Client: The target is a PIN domain-containing protein from Cyanophyceae: MIGILVDADLILDALMNRNRFMGNVDILFDRIHPLIKMYITDIGWQKIYTYASKFQNVKTAQAIIDWLKEKIQVCQVHQSTLQEARLLPIQDFESAVELACASSHNLDAIVTHKDYDFAAAADNFWIWSVTDLKIRINLENQLQKSQIQNSEENFTCQDF

The starting design is an 89-residue minibinder: NNDRELEYLIELLRIIMDFLDYVGRNPDYDEEVVDQMKRQGIGQVDELSRDELRRALAILEDLLDELDPRSARYEVARALAERVRERLG

A model of the two together, with the target as the first chain:
């Protein structure tokens, strides 16, 4: 089981169909591996709802949030999380909070395309791109195939 | 590059199709949500060049052949294909 904290900005880029500076993010929605658990901080959830509500009608924004909550869990930010974040050598406070939250929940990595924001503290925590995550999922799939095959959903459907 | 906007449409379609599968399982969401997804997809179709429109039409027609005609996925794909055909004139 691999626990990842996902940068809320990756979700926003996918939902808003913005320029793909950070690569293909569709894997976050379509190809969640059973061994991957995805988390976003409760602050990140607020960010997603705020932007969704500005660009979609209220019903659609709520439907999007409900849909995402079936895929992604909450990594709760407590006052102690904020206190630890203030002690980290990370200049961007949102990034510091994400690291503190991921660390306190014993998650394995943060998935982001803003790895520079975490560079000062990366020795003790894995910072992955979406490409790194895809490689890890592919390796895990190969290991599982050597033991048990199929009974999984049909993966030969064309990606949309 | 010729296909930049088409790649964005394809990525948007992947997200919309998964979301509309979820919407179809929940009777509390209605045609307003589906209409919003149509508008979002049409906005991206309107960014396509003529060459991209031809390739998008082929993709959309293949998708329509596979989808349940009564589904929200089909309704959105059909609306996009109609917009593409209109643009191709």
């Amino acid at each position: 089981m691999i626990g990842i904290l996902v940068d809320a900005d990756l979700i926003l880029d996918a939902l808003m169909n913005r320029n793909r500076f950070m690569g293909n993010v569709d894997i976050l929605f379509d190809r969640i591996h059973p061994l991957i658990k995805m988390y976003i901080t409760d602050i990140g959830w607020q960010k997603i709802y705020t932007y969704a509500s500005k660009f979609q009608n209220v019903k659609t924004a709520q439907a999007i949030i409900d849909w995402l909550k079936e895929k992604i869990q909450v990594c709760q930010v407590h006052q102690s999380t904020l206190q630890e974040a203030r002690l980290l050598p990370i200049q961007d406070f949102e990034s510091a909070v994400e690291l503190a939250c991921a660390s306190s929940h014993n998650l394995d990595a943060i998935v982001t395309h803003k790895d520079y924001d975490f560079a000062a503290a990366a020795d003790n925590f894995w910072i992955w791109s979406v490409t790194d995550l895809k490689i890890r999922i592919n390796l895990e799939n190969q290991l599982q195939k050597s033991q048990i095959q199929n009974s999984e959903e049909n993966f030969t459907c064309q990606d949309f | 590059n010729n296909d930049r906007e088409l790649e964005y449409l394809i990525e948007l379609l992947r997200i919309i199709m998964d979301f509309l599968d979820y919407v179809g399982r929940n009777p509390d969401y209605d045609e307003e949500v589906v209409d919003q997804m149509k508008r979002q997809g049409i906005g991206q179709v309107d960014e396509l060049s003529r060459d991209e429109l031809r390739r998008a039409l082929a993709i959309l027609e293949d998708l329509l052949d596979e989808l349940d005609p009564r589904s929200a996925r089909y309704e959105v794909a059909r609306a996009l294909a109609e917009r593409v055909r209109e643009r191709l004139g």

Where do they meet?

Consultant: Binder helix 1 lays I15, F19 and Y22 across a largely hydrophobic patch that includes target A14, F29, A63, I64 and W67, with salt bridges around the rim. Helix 2 reaches target N17, Q56 and T60. Every structure and binding outcome here is predicted rather than measured.

Client: With the start as the incumbent, our running best, what does the binder substitution F19Y do?

Consultant: It is predicted to bind far more weakly. F19 nestles against target A63, I64 and W67, whereas the tyrosine variant cannot be placed reliably. The added hydroxyl probably suits these nonpolar surroundings poorly.

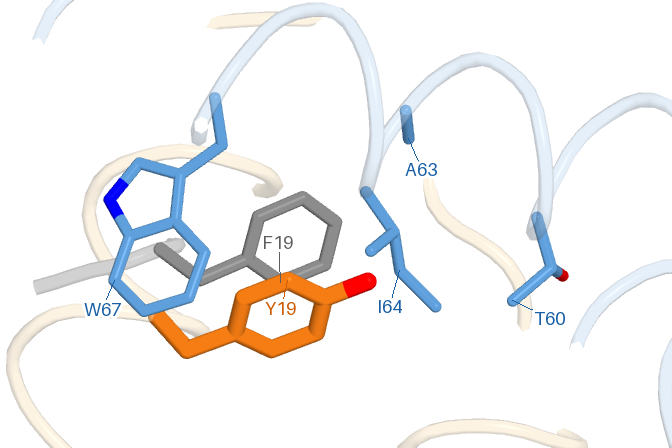
F19Y beside target A63, I64 and W67, with the old side chain gray, the new one orange and target residues blue. Only one of the repeated predictions is pictured each time, with dashes for its possible hydrogen bonds; only those that persist from model to model count as bonds in the text.

Client: What about R14L/F19I, both in helix 1?

Consultant: Weaker binding is predicted, with no dependable pose. Leucine cannot keep R14's salt bridge to target D26, and isoleucine lacks the ring that F19 sets against target W67. Either could be responsible.

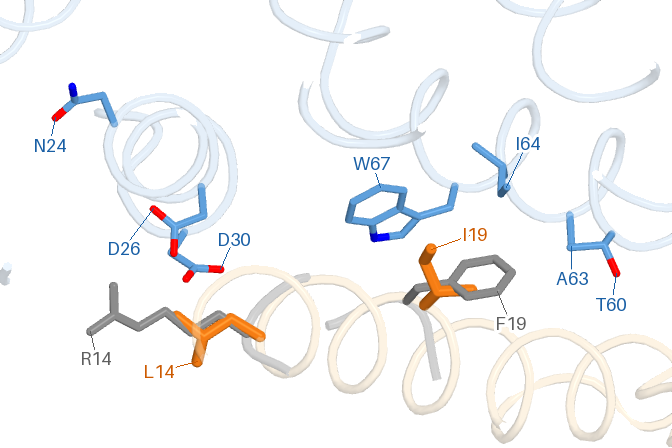
R14L/F19I with target D26, A63, I64 and W67.

Client: And Q36S/L63E, in helices 2 and 3?

Consultant: This variant is predicted to bind more weakly. Serine keeps the contacts with target Q56 and T60, and binder position 63 has no steady partner either way. Elsewhere, binder E11 meets target D26, while binder D18 loses its hydrogen bond to target W67 and salt bridge to target K71. Those losses may matter, but neither substitution is isolated.

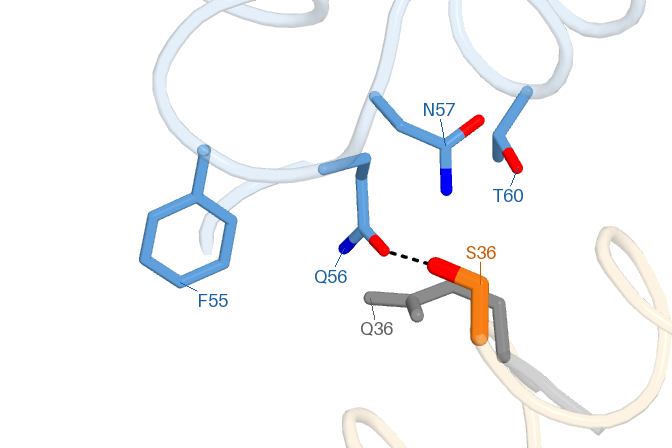
Q36S near target Q56 and T60.

Client: How does R4G, early in helix 1, fare?

Consultant: Predicted binding is essentially unchanged, so the incumbent stays. Neither residue holds a steady target contact here, though binder E32 gains a hydrogen bond to target N57.

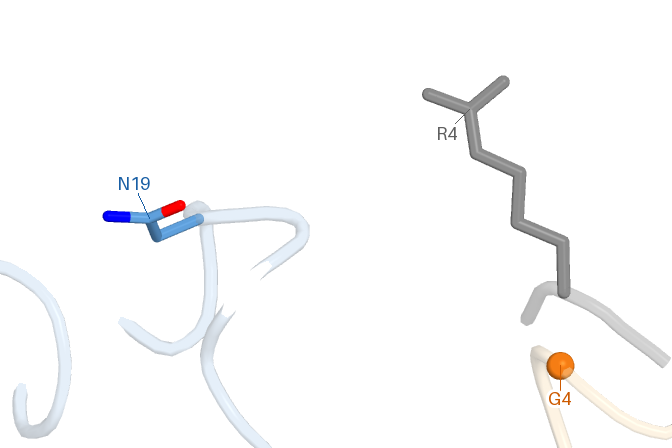
R4G with target N19.

Client: What happens with E32W in helix 2?

Consultant: It is predicted to bind far more weakly. E32 only grazes target N57 and T60, and tryptophan leaves the binder's placement uncertain. Its bulk may not fit this edge.

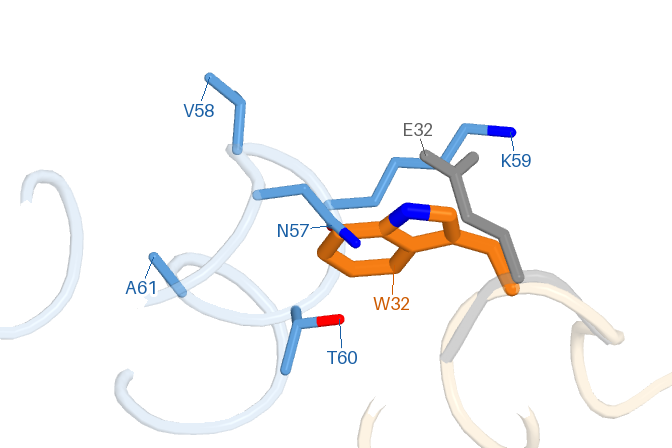
E32W laid onto the earlier design's pose, near target N57, K59 and T60.

Client: And R14Y/Y22R, along helix 1?

Consultant: Much weaker binding is expected, and no convincing pose emerges. The pair removes both the charge that pairs with target D26 and the ring lying against target D66, W67 and E70, so the costs cannot be separated.

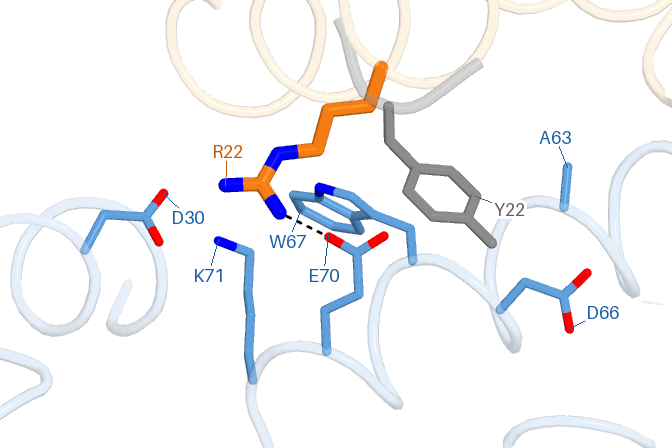
Y22R beside target D66, W67 and E70.

Client: What does E11K do in that helix?

Consultant: It is predicted to bind far more tightly and becomes the incumbent. E11 merely brushes target N24, V25 and D26, while lysine hydrogen-bonds to target N24. The gain could reflect that bond or relief of repulsion from the target's acidic D26.

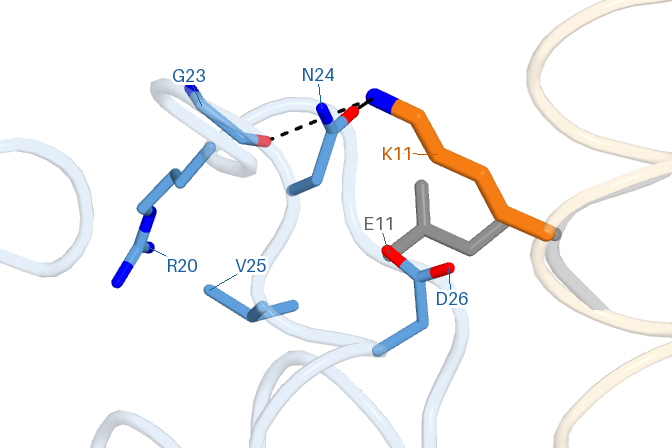
E11K with target N24, V25 and D26.

Client: From there, what about K11N?

Consultant: It is predicted to bind about as tightly, and K11 stays. Asparagine gives up the hydrogen bond, only skimming target N24 and D26, and binder L12 loses contact with target N17. This suggests that removing glutamate's negative charge matters more than lysine's bond.

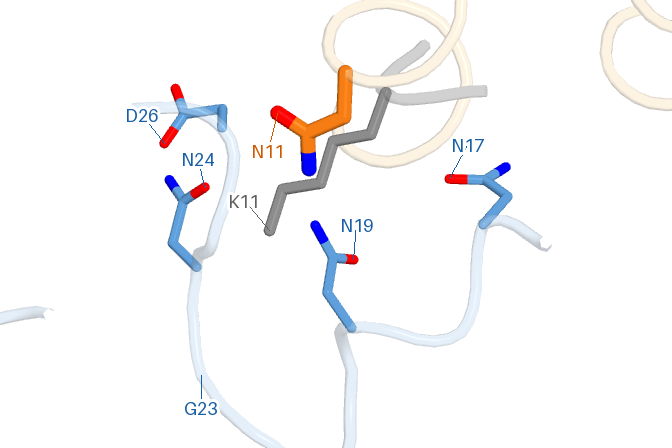
K11N near target N17, N24 and D26.

Client: How about L12Y/Q36L, spanning helices 1 and 2?

Consultant: Together they are predicted to bind more weakly. Tyrosine loses L12's packing against target N17. Leucine at 36 still touches target Q56 and T60 but cannot make glutamine's hydrogen bond. This pair alone cannot tell us which matters.

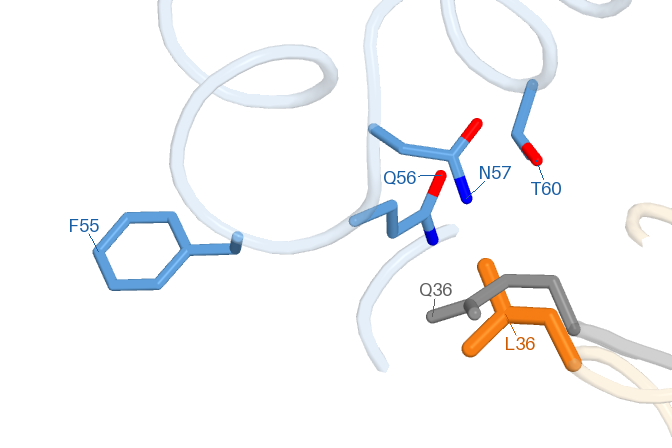
Q36L beside target Q56 and T60.

Client: And M37S in helix 2?

Consultant: Predicted binding is far weaker, with no reliable placement. M37's faint contacts with target Q56 and T60 hardly explain that. Methionine may instead support the binder's own helix packing.

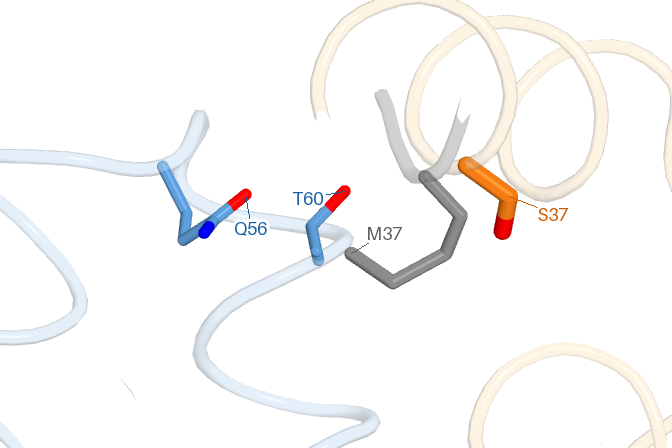
M37S overlaid on the earlier design's pose, with target Q56 and T60.

Client: What of Y8L/M37N?

Consultant: This too is predicted to bind far more weakly, and its pose is unresolved. In the incumbent, Y8 of helix 1 rests against target N19. Another polar replacement for M37 fits the packing idea, although Y8L may contribute.

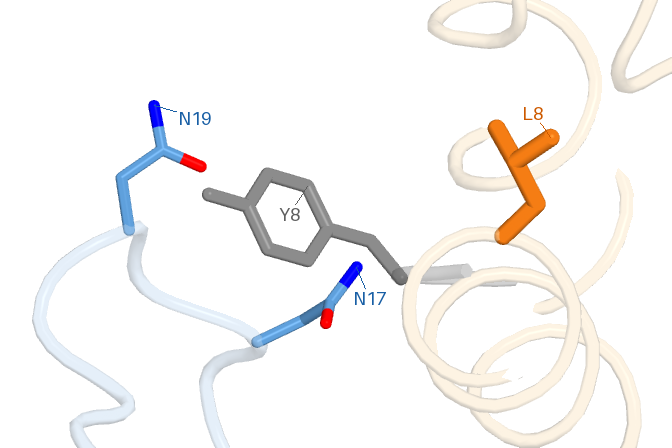
Y8L laid onto the earlier design's pose, near target N17 and N19.

Client: What does L12Y do alone?

Consultant: It is predicted to bind more tightly, and joins E11K in the incumbent. Tyrosine trades packing against target N17 for light contact with target A14 and L15. Binder E32 gains a salt bridge to target K59, while binder Q44 loses its hydrogen bond to target N17, so the contacts offer no simple explanation. The result does point to Q36L as the liability in the earlier pair.

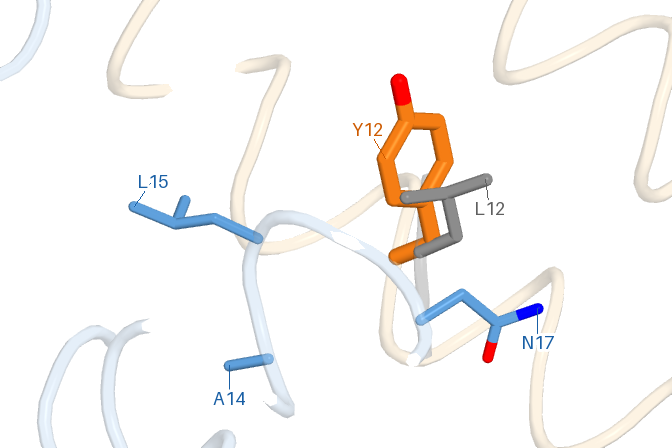
L12Y with target A14, L15 and N17.

Client: And Y8A/L9F, neighbours in helix 1?

Consultant: Tighter binding is predicted, and both are carried forward. Alanine still touches target R20 but loses Y8's hydrogen bond to its backbone; position 9 has no steady target contact before or after. Binder E5 now meets target F21, and binder Y12 and Q44 engage target N17. Hydrogen bonds from binder K11 to the target G23 backbone and from binder D18 to target W67 disappear. The helix may settle differently, but neither substitution earns the credit alone.

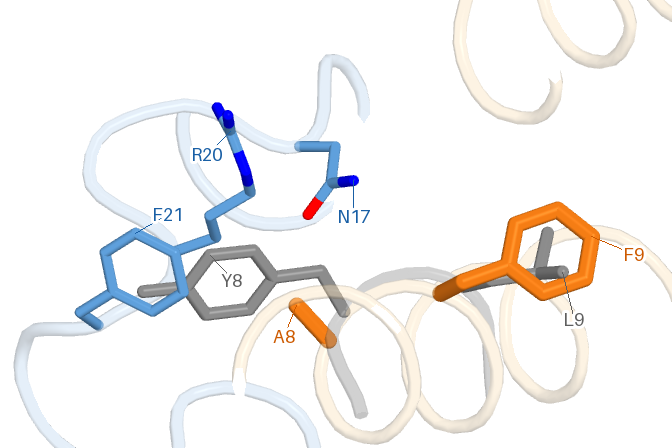
Y8A/L9F near target N17, R20 and F21.

Client: How does E32Q compare?

Consultant: Predicted binding holds level, so E32 remains. Glutamine stays against target N57 but loses the packing and salt bridge with target K59, suggesting that this bridge is dispensable.

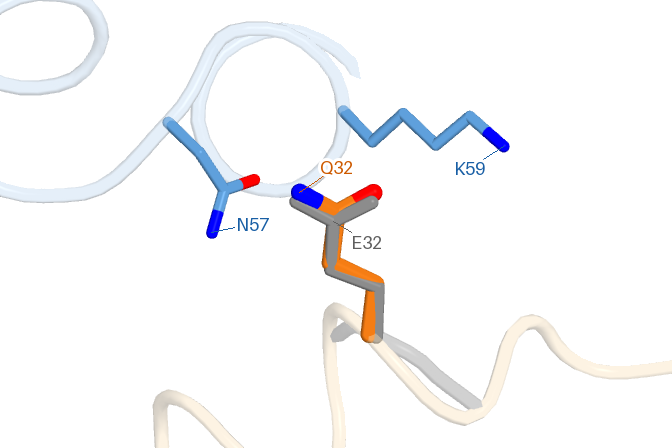
E32Q beside target N57 and K59.

Client: What about Y22N?

Consultant: That variant is predicted to bind far more weakly. Tyrosine spans target D66, W67 and E70; asparagine touches target W67 and hydrogen-bonds to target E70, but the pose shifts. Binder I15 and D18 gain contacts with target W67, while binder E5, K11 and E32 lose contacts with target F21, N24 and N57, respectively. The broad ring probably helps seat the whole binder.

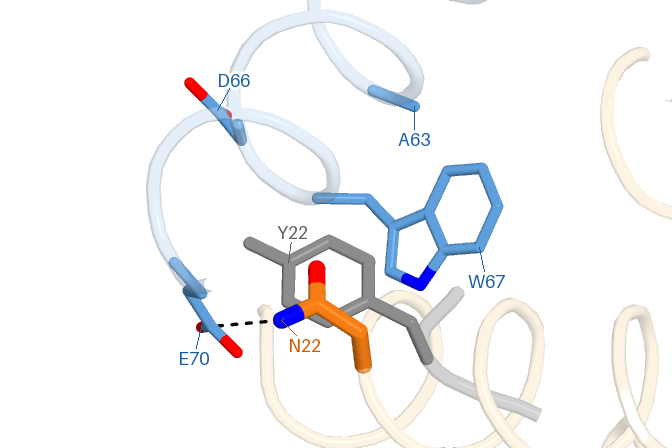
Y22N with target D66, W67 and E70.

Client: And E5N, near the beginning of helix 1?

Consultant: The prediction is weaker binding. E5 forms a salt bridge with target R20 and leans on target F21, whereas asparagine only grazes target N19. Both charge and reach plausibly count.

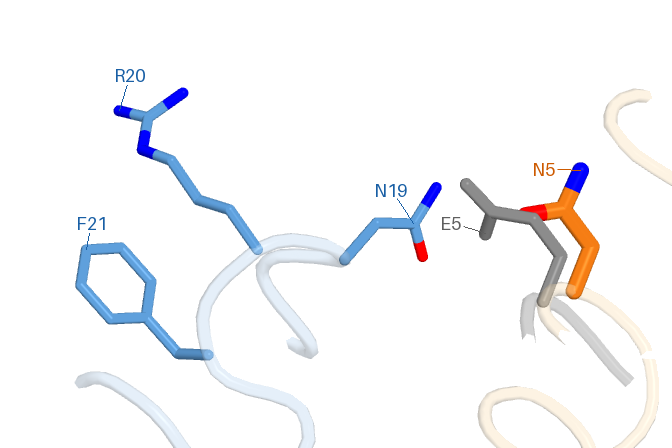
E5N near target N19, R20 and F21.

Client: Which design comes out best overall?

Consultant: The incumbent carrying Y8A/L9F/E11K/L12Y, which has a confidently modelled interface and is predicted to bind far more tightly than the start. Its sequence is: NNDRELEAFIKYLRIIMDFLDYVGRNPDYDEEVVDQMKRQGIGQVDELSRDELRRALAILEDLLDELDPRSARYEVARALAERVRERLG

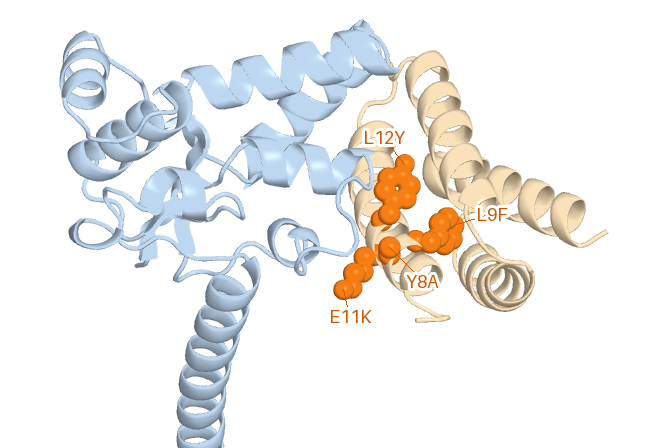
The whole final complex, with the target pale blue, the binder pale orange and side chains that differ from the start as orange spheres.

Client: So what does this target want from a binder?

Consultant: The predictions favor a nonpolar, aromatic centre: binder F19 against target A63, I64 and W67, and binder Y22 across target D66, W67 and E70. Binder I15 covers target A14 and F29, though no variant tests it. Around that centre, they favor lysine or neutral asparagine at binder position 11 near target D26, glutamate at 5 facing target R20, and glutamine at 36 beside target Q56. They also favor binder Y12, M37 and the A8/F9 pair, for reasons the contacts leave unclear.

They argue against an acid at binder position 11, an added hydroxyl at 19, tryptophan at 32, and small polar side chains at 22 or 37.